Designing an antibody Fv against a FeoA-like domain

The target was a bacterial protein containing a FeoA-like domain, a small fold associated with ferrous iron transport. The site took in a loop near the N-terminus, neighbouring helices and part of a strand.

Target sequence: MHNREDIIPLAELRAGQKARVIYTSVYGRGLLQHLADMGISEGSEIEVIAPGRPGPFLIEIKNTSLAIGQGIANKIMVDQKV

Starting heavy (HC) and light (LC) variable domains: VH: DVQLQESGPSLVKPSQTLSLTCSVTGDSVTSDDWSWIRKFPGNRLEYMGYVDEFGDTSYNPSLKSRISITRDTSKNQYYLDLNSVTTEDTATYYCANLNGPYWGQGTLVTVSA VL: DIVLTQSPATLSVTPGNSVSLSCRASQSVKSLLHWYQQKSHESPRLLIKYKSILVSGIPSRFSGSGSGTDFTLSINSVETEDFGMYFCQQSGTLPFTFGGGTKLEIK

Modelled complex:
């Protein structure tokens, strides 16, 4: 049973941690389209490669490595039960 | 490190537009969300809205008809325009990045005839 | 809007003693509750994010707990530099909202 009370943003995870997207808190059209283009949606599984301080936040999703901004990483709300 | 500094007038007359600038150093306005927050006399804080990495905005519905947040990526600045102000808009205005977090020093704006 | 109710409004304490500050949300904000300190003539300073994560550089005498609608900021062995205003802030639902604050003052 997933406990949605314990969600945090992806930006809080460290390298090597895996997480499942619970929801995204995106309200802008450009950012919404960007997330859709990257295939990020509810249920997506993400592994953090590099947490991006300094530098971009690096992730792996569906066997693809992506670099995302800190703002995006703070809008992807995850559950660490993966 | 990231720093934010508010600038603009300290006195605005009722019915005018309150316009403020936030200058950002140490990070790009295109890399994160950049917010405006105000603190009223009596210590009440109000979230006003933000501009995101793509220039899209999210506003507090209580301000939606009066607020505009914009940015200039070449100057690395973002702006607040609040239309049709009244004395109830008198507050200290902060620019902030809530994800860092980073806060400006705050600027008091008084709305008075 | 989600209303955050902080209690008590004022808390008087002798340095060295421990205190707890309460923040109650009108509906669940899950873990998306943050704690700020603000001293006179200063900008807010984030202490605790996402209910219980201590921000880098904040003394370990600060801690946070709770979930859903009931949250607590704890300060073990209050120091003189800790006096000031404390605000909770939620990011679970737009618009983000702040509590009315708790003033921590010297007894």
């Amino acid at each position: 049973m997933h406990n949605r009370e314990d969600i945090i943003p992806l930006a809080e995870l460290r390298a090597g941690q895996k997480a499942r997207v619970i929801y995204t808190s995106v309200y802008g059209r450009g950012l919404l389209q960007h997330l859709a283009d990257m295939g990020i949606s509810e249920g997506s599984e993400i592994e953090v490669i590099a947490p991006g301080r300094p530098g971009p936040f690096l992730i792996e999703i569906k066997n693809t490595s992506l670099a995302i901004g800190q703002g995006i990483a703070n809008k992807i709300m995850v559950d660490q039960k993966v | 490190d990231v720093q934010l500094q508010e600038s603009g007038p300290s006195l605005v007359k009722p019915s005018q537009t309150l316009s403020l600038t936030c200058s950002v150093t140490g990070d790009s306005v295109t890399s994160d969300d950049w917010s405006w927050i105000r603190k009223f006399p009596g210590n009440r804080l109000e979230y006003m809205g933000y501009v995101d990495e793509f220039g899209d905005t999210s506003y507090n519905p209580s301000l939606k008809s009066r607020i505009s947040i914009t940015r200039d990526t070449s100057k690395n600045q973002y702006y607040l325009d609040l239309n049709s102000v009244t004395t109830e808009d008198t507050a200290t205005y902060y620019c902030a990045n809530l994800n860092g977090p980073y806060w400006g020093q705050g600027t008091l704006v008084t709305v008075s005839a | 809007d989600i209303v955050l109710t902080q209690s008590p409004a004022t808390l008087s304490v002798t340095p060295g003693n421990s205190v707890s500050l309460s923040c109650r949300a009108s509906q669940s904000v899950k873990s998306l509750l943050h704690w700020y300190q603000q001293k006179s003539h200063e900008s807010p300073r984030l202490l605790i994010k996402y209910k219980s994560i201590l921000v880098s550089g904040i003394p370990s005498r600060f801690s946070g707990s709770g979930s859903g609608t009931d949250f607590t900021l704890s300060i073990n062995s209050v120091e003189t530099e800790d006096f000031g205003m404390y605000f909770c802030q939620q990011s679970g639902t737009l618009p983000f909202t702040f509590g009315g604050g708790t003033k921590l003052e010297i007894k």

Numbering runs sequentially along each chain, without an antibody scheme. The structures and binding effects here were inferred by computation, not observed.

Initially, HC CDR-H2 lay against target G30, L31, H34, G71 and I72, while HC D33 and E53 formed salt bridges with target K75. The LC covered target D6, I7, P9, E12 and M77. Each mutant was made from the working design, the best so far, and compared with it.

With LC K30W and LC S31D, predicted binding weakened. The tryptophan kept the lysine's contact with target I7 and reached R4. The aspartate still hydrogen-bonded to the I7 backbone but left target D6, which also lost its salt bridge to LC K51. A more negative binder surface may have suited this acidic stretch poorly.

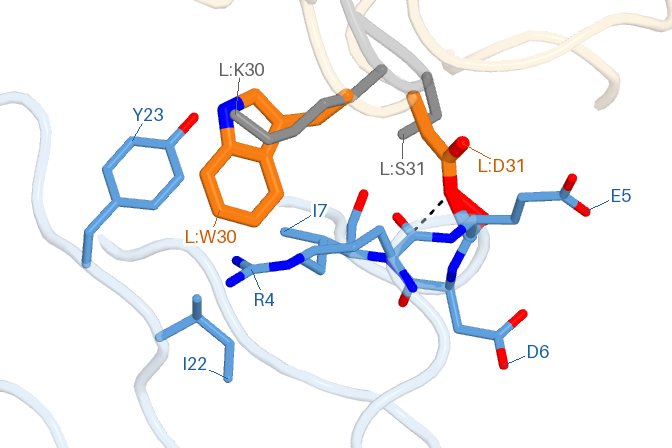
LC K30W and S31D near target R4 to I7, with old side chains gray, new ones orange and target residues blue. Here and below, any dashes link polar atoms that lie close in one sampled model; only those that persist from model to model count as bonds in the text.

For the mutant carrying HC E53P and LC S31R, predicted association was strongly disfavored. No reliable pose emerged. HC E53 had bonded to target K75 and the I72 backbone, which proline's side chain cannot do, and arginine may have crowded the space beside target D6 and I7.

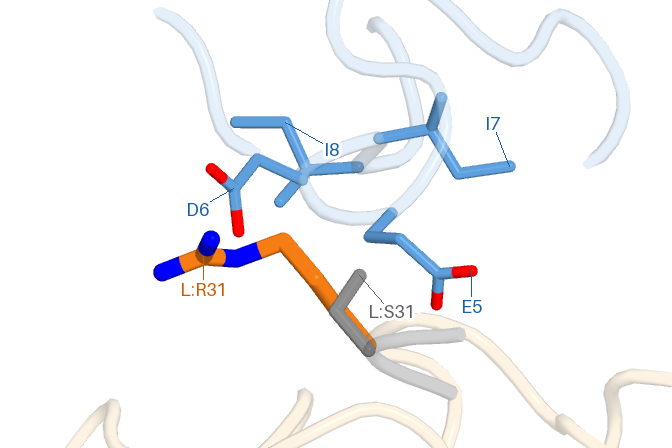
LC S31R, overlaid on the earlier pose, with target E5 to I8.

When introduced together, HC Y50L and LC I53N had little effect on predicted binding. The leucine rested against target Y27, which the tyrosine had only grazed, and the asparagine, replacing a residue without stable contact, brushed target E12. New salt bridges from HC D27 and D32 to target R53 brought no net benefit.

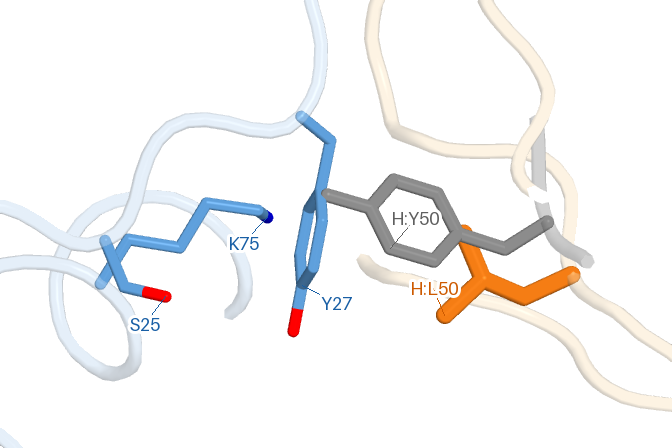
HC Y50L with target S25, Y27 and K75.

The predicted effect of HC D56T and LC Y50K on binding was a reduction. The threonine lost the aspartate's hydrogen bond to the target G30 backbone. The lysine kept the tyrosine's contact with target P9 but, despite its charge, not with E12. LC contacts with target D6, I7 and M77 also loosened, suggesting that the ring had helped seat this chain.

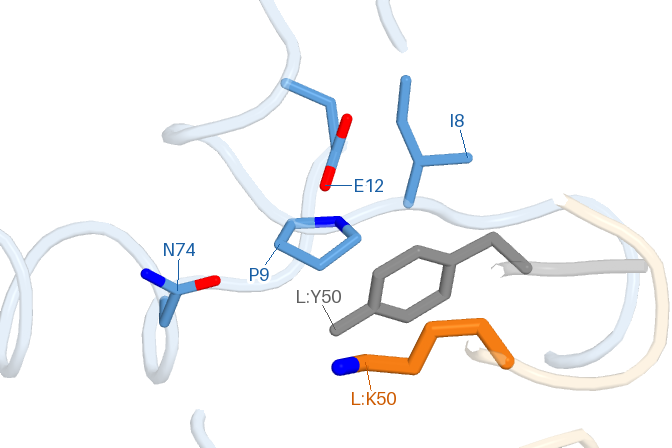
LC Y50K with target I8, P9, E12 and N74.

With HC S31D and HC Y50L, predicted binding improved. The aspartate only skimmed target G71, where the serine had made a backbone hydrogen bond, and the leucine made no lasting contact. LC I53 gained packing against target E12, while HC N99 left target N74. These contacts did not explain the gain. Both changes entered the working design.

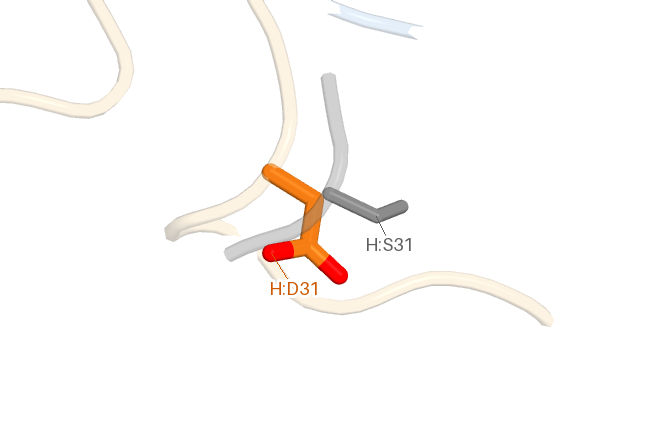
HC S31D, with no target residue close enough to draw.

For the mutant carrying LC Y50I and LC L94E, predicted association was strongly disfavored. In the working design the tyrosine spanned target P9 and M77, but isoleucine reached only P9. The glutamate met target Y27, whereas the leucine had covered V26. The pose shifted and CDR-H2 left target G30. Losing cover over nonpolar side chains was probably costly.

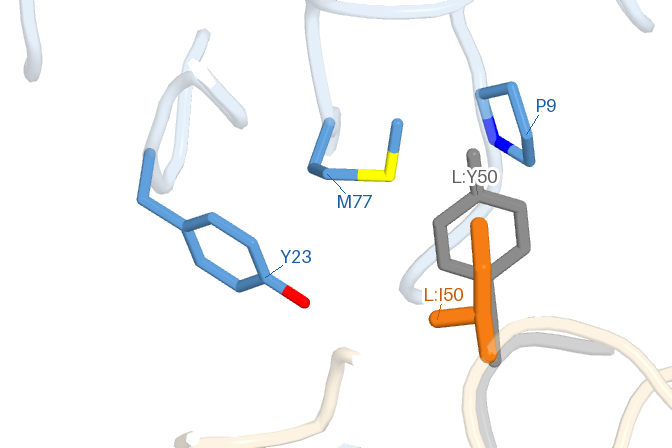
LC Y50I with target P9, Y23 and M77, the old binder overlaid on the new pose.

Introducing HC D56F and LC S31T impaired predicted binding. Phenylalanine could not replace the aspartate's hydrogen bond to target G30, and threonine traded the serine's hold on target D6 and I7 for glancing contacts. The binder shifted, and HC F54 came away from target G30 and H34. Both original residues may have served to position their loops.

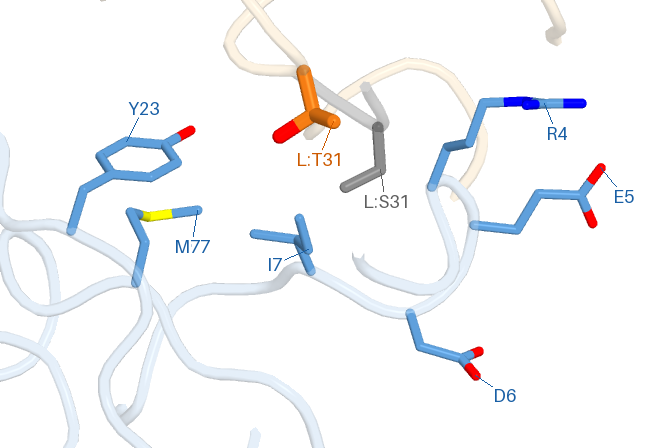
LC S31T with target R4 to I7, Y23 and M77.

The predicted effect of HC D32Y and HC N99Y was weaker binding. Both original residues had been peripheral. HC Y32 hydrogen-bonded to target R53 and lay against Q70, while HC Y99 met target N74. However, packing was lost between HC D33 and target K75 and between LC L32 and target I7, so the rings may have gained at the expense of better contacts.

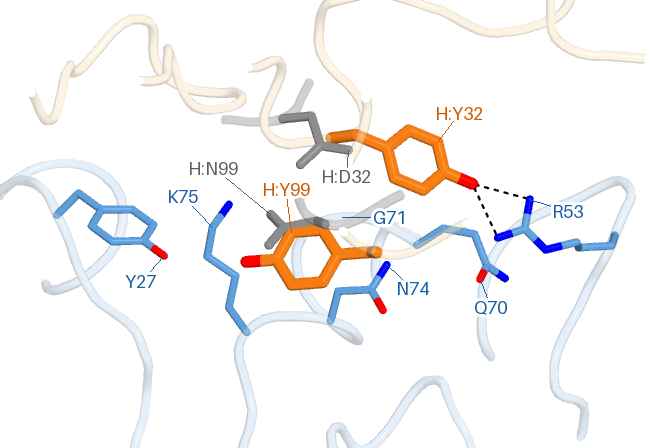
HC D32Y and N99Y with target Y27, R53, Q70, G71, N74 and K75.

With LC S31K and LC L32Y, predicted binding weakened. The lysine hydrogen-bonded to the target backbone at R4, E5 and I7 but gave up the serine's contact with D6. The tyrosine kept target M77 and exchanged I7 for Y23 and S25. The pose shifted and CDR-H2 lost target G30, as though the larger residues had displaced the binder.

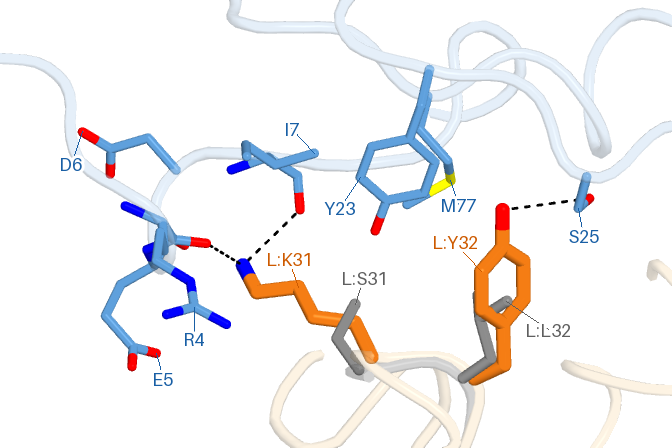
LC S31K and L32Y with target R4 to I7, Y23, S25 and M77, the old binder overlaid on the new pose.

For the mutant carrying LC S31T and LC K51L, predicted association was disfavored. In a shifted pose, the threonine engaged target R4 and Y23 instead of D6 and I7. The leucine touched target E5 but could not replace the lysine's salt bridge to D6, plausibly an anchor for that loop.

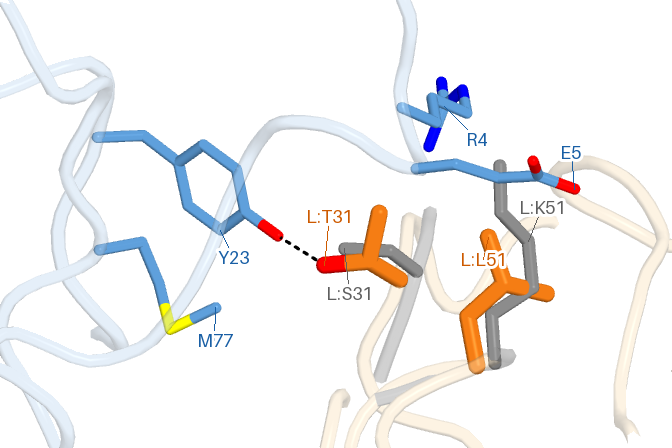
LC S31T and K51L with target R4, E5, Y23 and M77, the old binder overlaid on the new pose.

When introduced together, HC F54I and LC L32F impaired predicted binding. HC F54 had lain across target G30, L31, H34 and I72, whereas isoleucine reached only G30 and L31. The new LC phenylalanine kept target M77 but lost I7, and the pose moved. Both changes were nonpolar swaps, so shape appeared to matter.

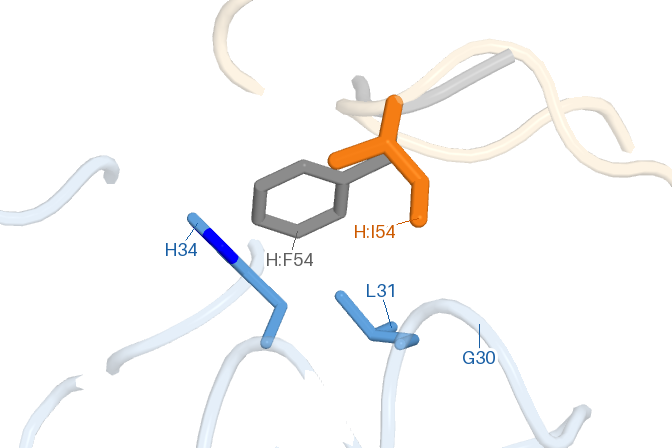
HC F54I with target G30, L31 and H34, the old binder overlaid on the new pose.

The predicted effect of HC L50Y and LC K51A was a large reduction in binding. Neither residue at HC position 50 held a stable contact. Alanine removed the salt bridge to target D6, LC S31 also left D6, and the pose shifted. The lost charge pair was a likely cause, though the restored tyrosine may have contributed.

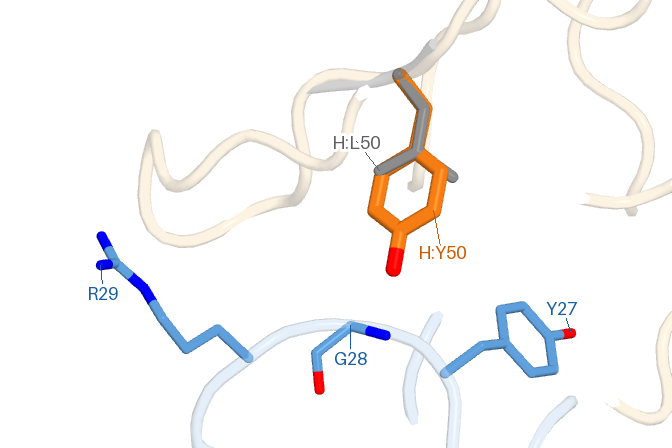
HC L50Y with target Y27, G28 and R29, the old binder overlaid on the new pose.

With LC Y50G and LC F96W, predicted binding weakened sharply. Glycine left nothing to cover target P9 and M77, and tryptophan met target Y27 where phenylalanine had met V26. The binder adopted a different pose, perhaps because both nonpolar footholds were gone.

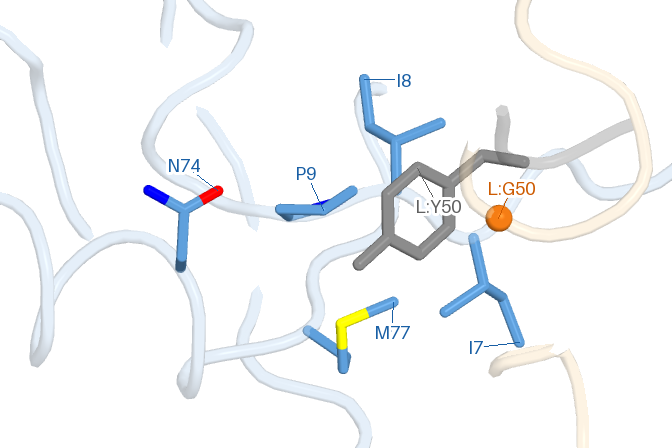
LC Y50G with target I7, I8, P9, N74 and M77.

For the mutant carrying HC E53Q and LC G92F, predicted association was favored over the working design. Glutamine replaced the salt bridge to target K75 with a hydrogen bond and packed against I72. A neutral amide may be easier to bury there, especially with HC D33 already balancing the lysine. The phenylalanine only brushed target T24 to V26, but neighbouring LC T93 gained a hydrogen bond to target S25. Neither change was tested alone, and both were carried forward.

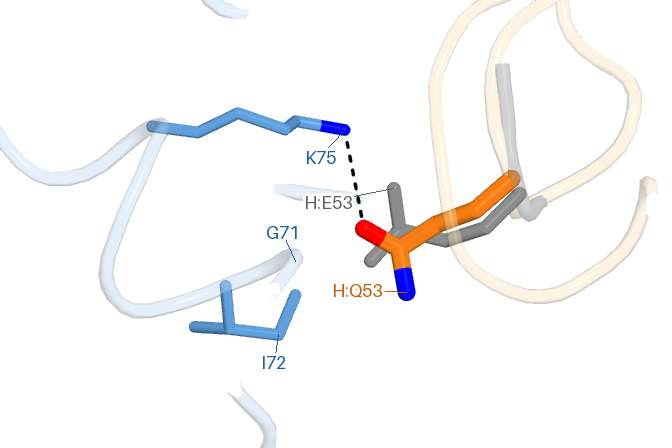
HC E53Q with target G71, I72 and K75.

Introducing HC F54R and LC F96M greatly impaired predicted binding. Arginine retained only target H34 from the phenylalanine's patch, and methionine lost target V26. HC Q53 and D56 also lost their hydrogen bonds to target K75 and G30. Flexible side chains seemed poor substitutes for these rings.

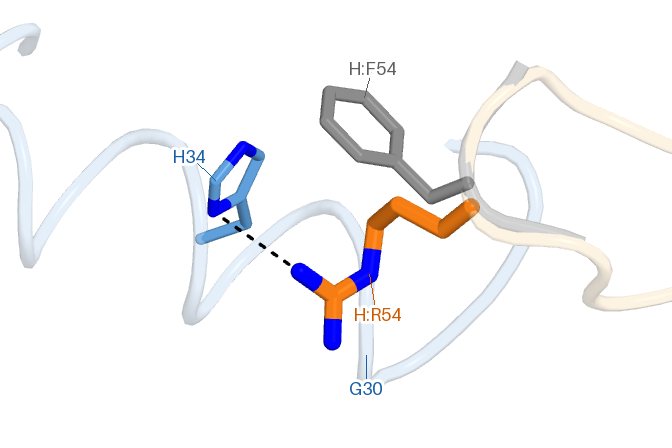
HC F54R with target G30 and H34, the old binder overlaid on the new pose.

The best design overall carried HC S31D, Y50L and E53Q with LC G92F. It was predicted to bind better than the start, with moderate confidence in its modelled interface.

Final sequences: VH: DVQLQESGPSLVKPSQTLSLTCSVTGDSVTDDDWSWIRKFPGNRLEYMGLVDQFGDTSYNPSLKSRISITRDTSKNQYYLDLNSVTTEDTATYYCANLNGPYWGQGTLVTVSA VL: DIVLTQSPATLSVTPGNSVSLSCRASQSVKSLLHWYQQKSHESPRLLIKYKSILVSGIPSRFSGSGSGTDFTLSINSVETEDFGMYFCQQSFTLPFTFGGGTKLEIK

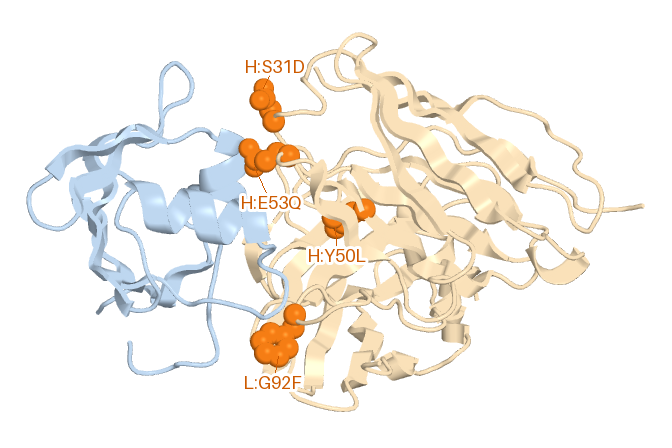
The final complex, with the target pale blue, the binder pale orange and changed side chains as orange spheres.

Because changes came in pairs, preferences at single positions remain inferences. On the HC, the predictions favored an aromatic ring at 54 over target G30, L31, H34 and I72, and aspartate at 56 for the G30 backbone. Target K75 was best served by HC D33 together with neutral, polar HC Q53.

On the LC, they favored a small serine at 31 against target D6 and I7, leucine at 32 between I7 and M77, and tyrosine at 50 across P9 and M77. LC K49 and K51 supplied positive charge for target E12 and D6, while nonpolar LC L94 and F96 covered target V26.

The predictions argued against enlarging LC 31 or 32, removing the charge at LC 51, placing proline at HC 53, and replacing the rings at HC 54 or LC 50 and 96. New contacts near target R53 and Q70 did not compensate for losses at these central positions.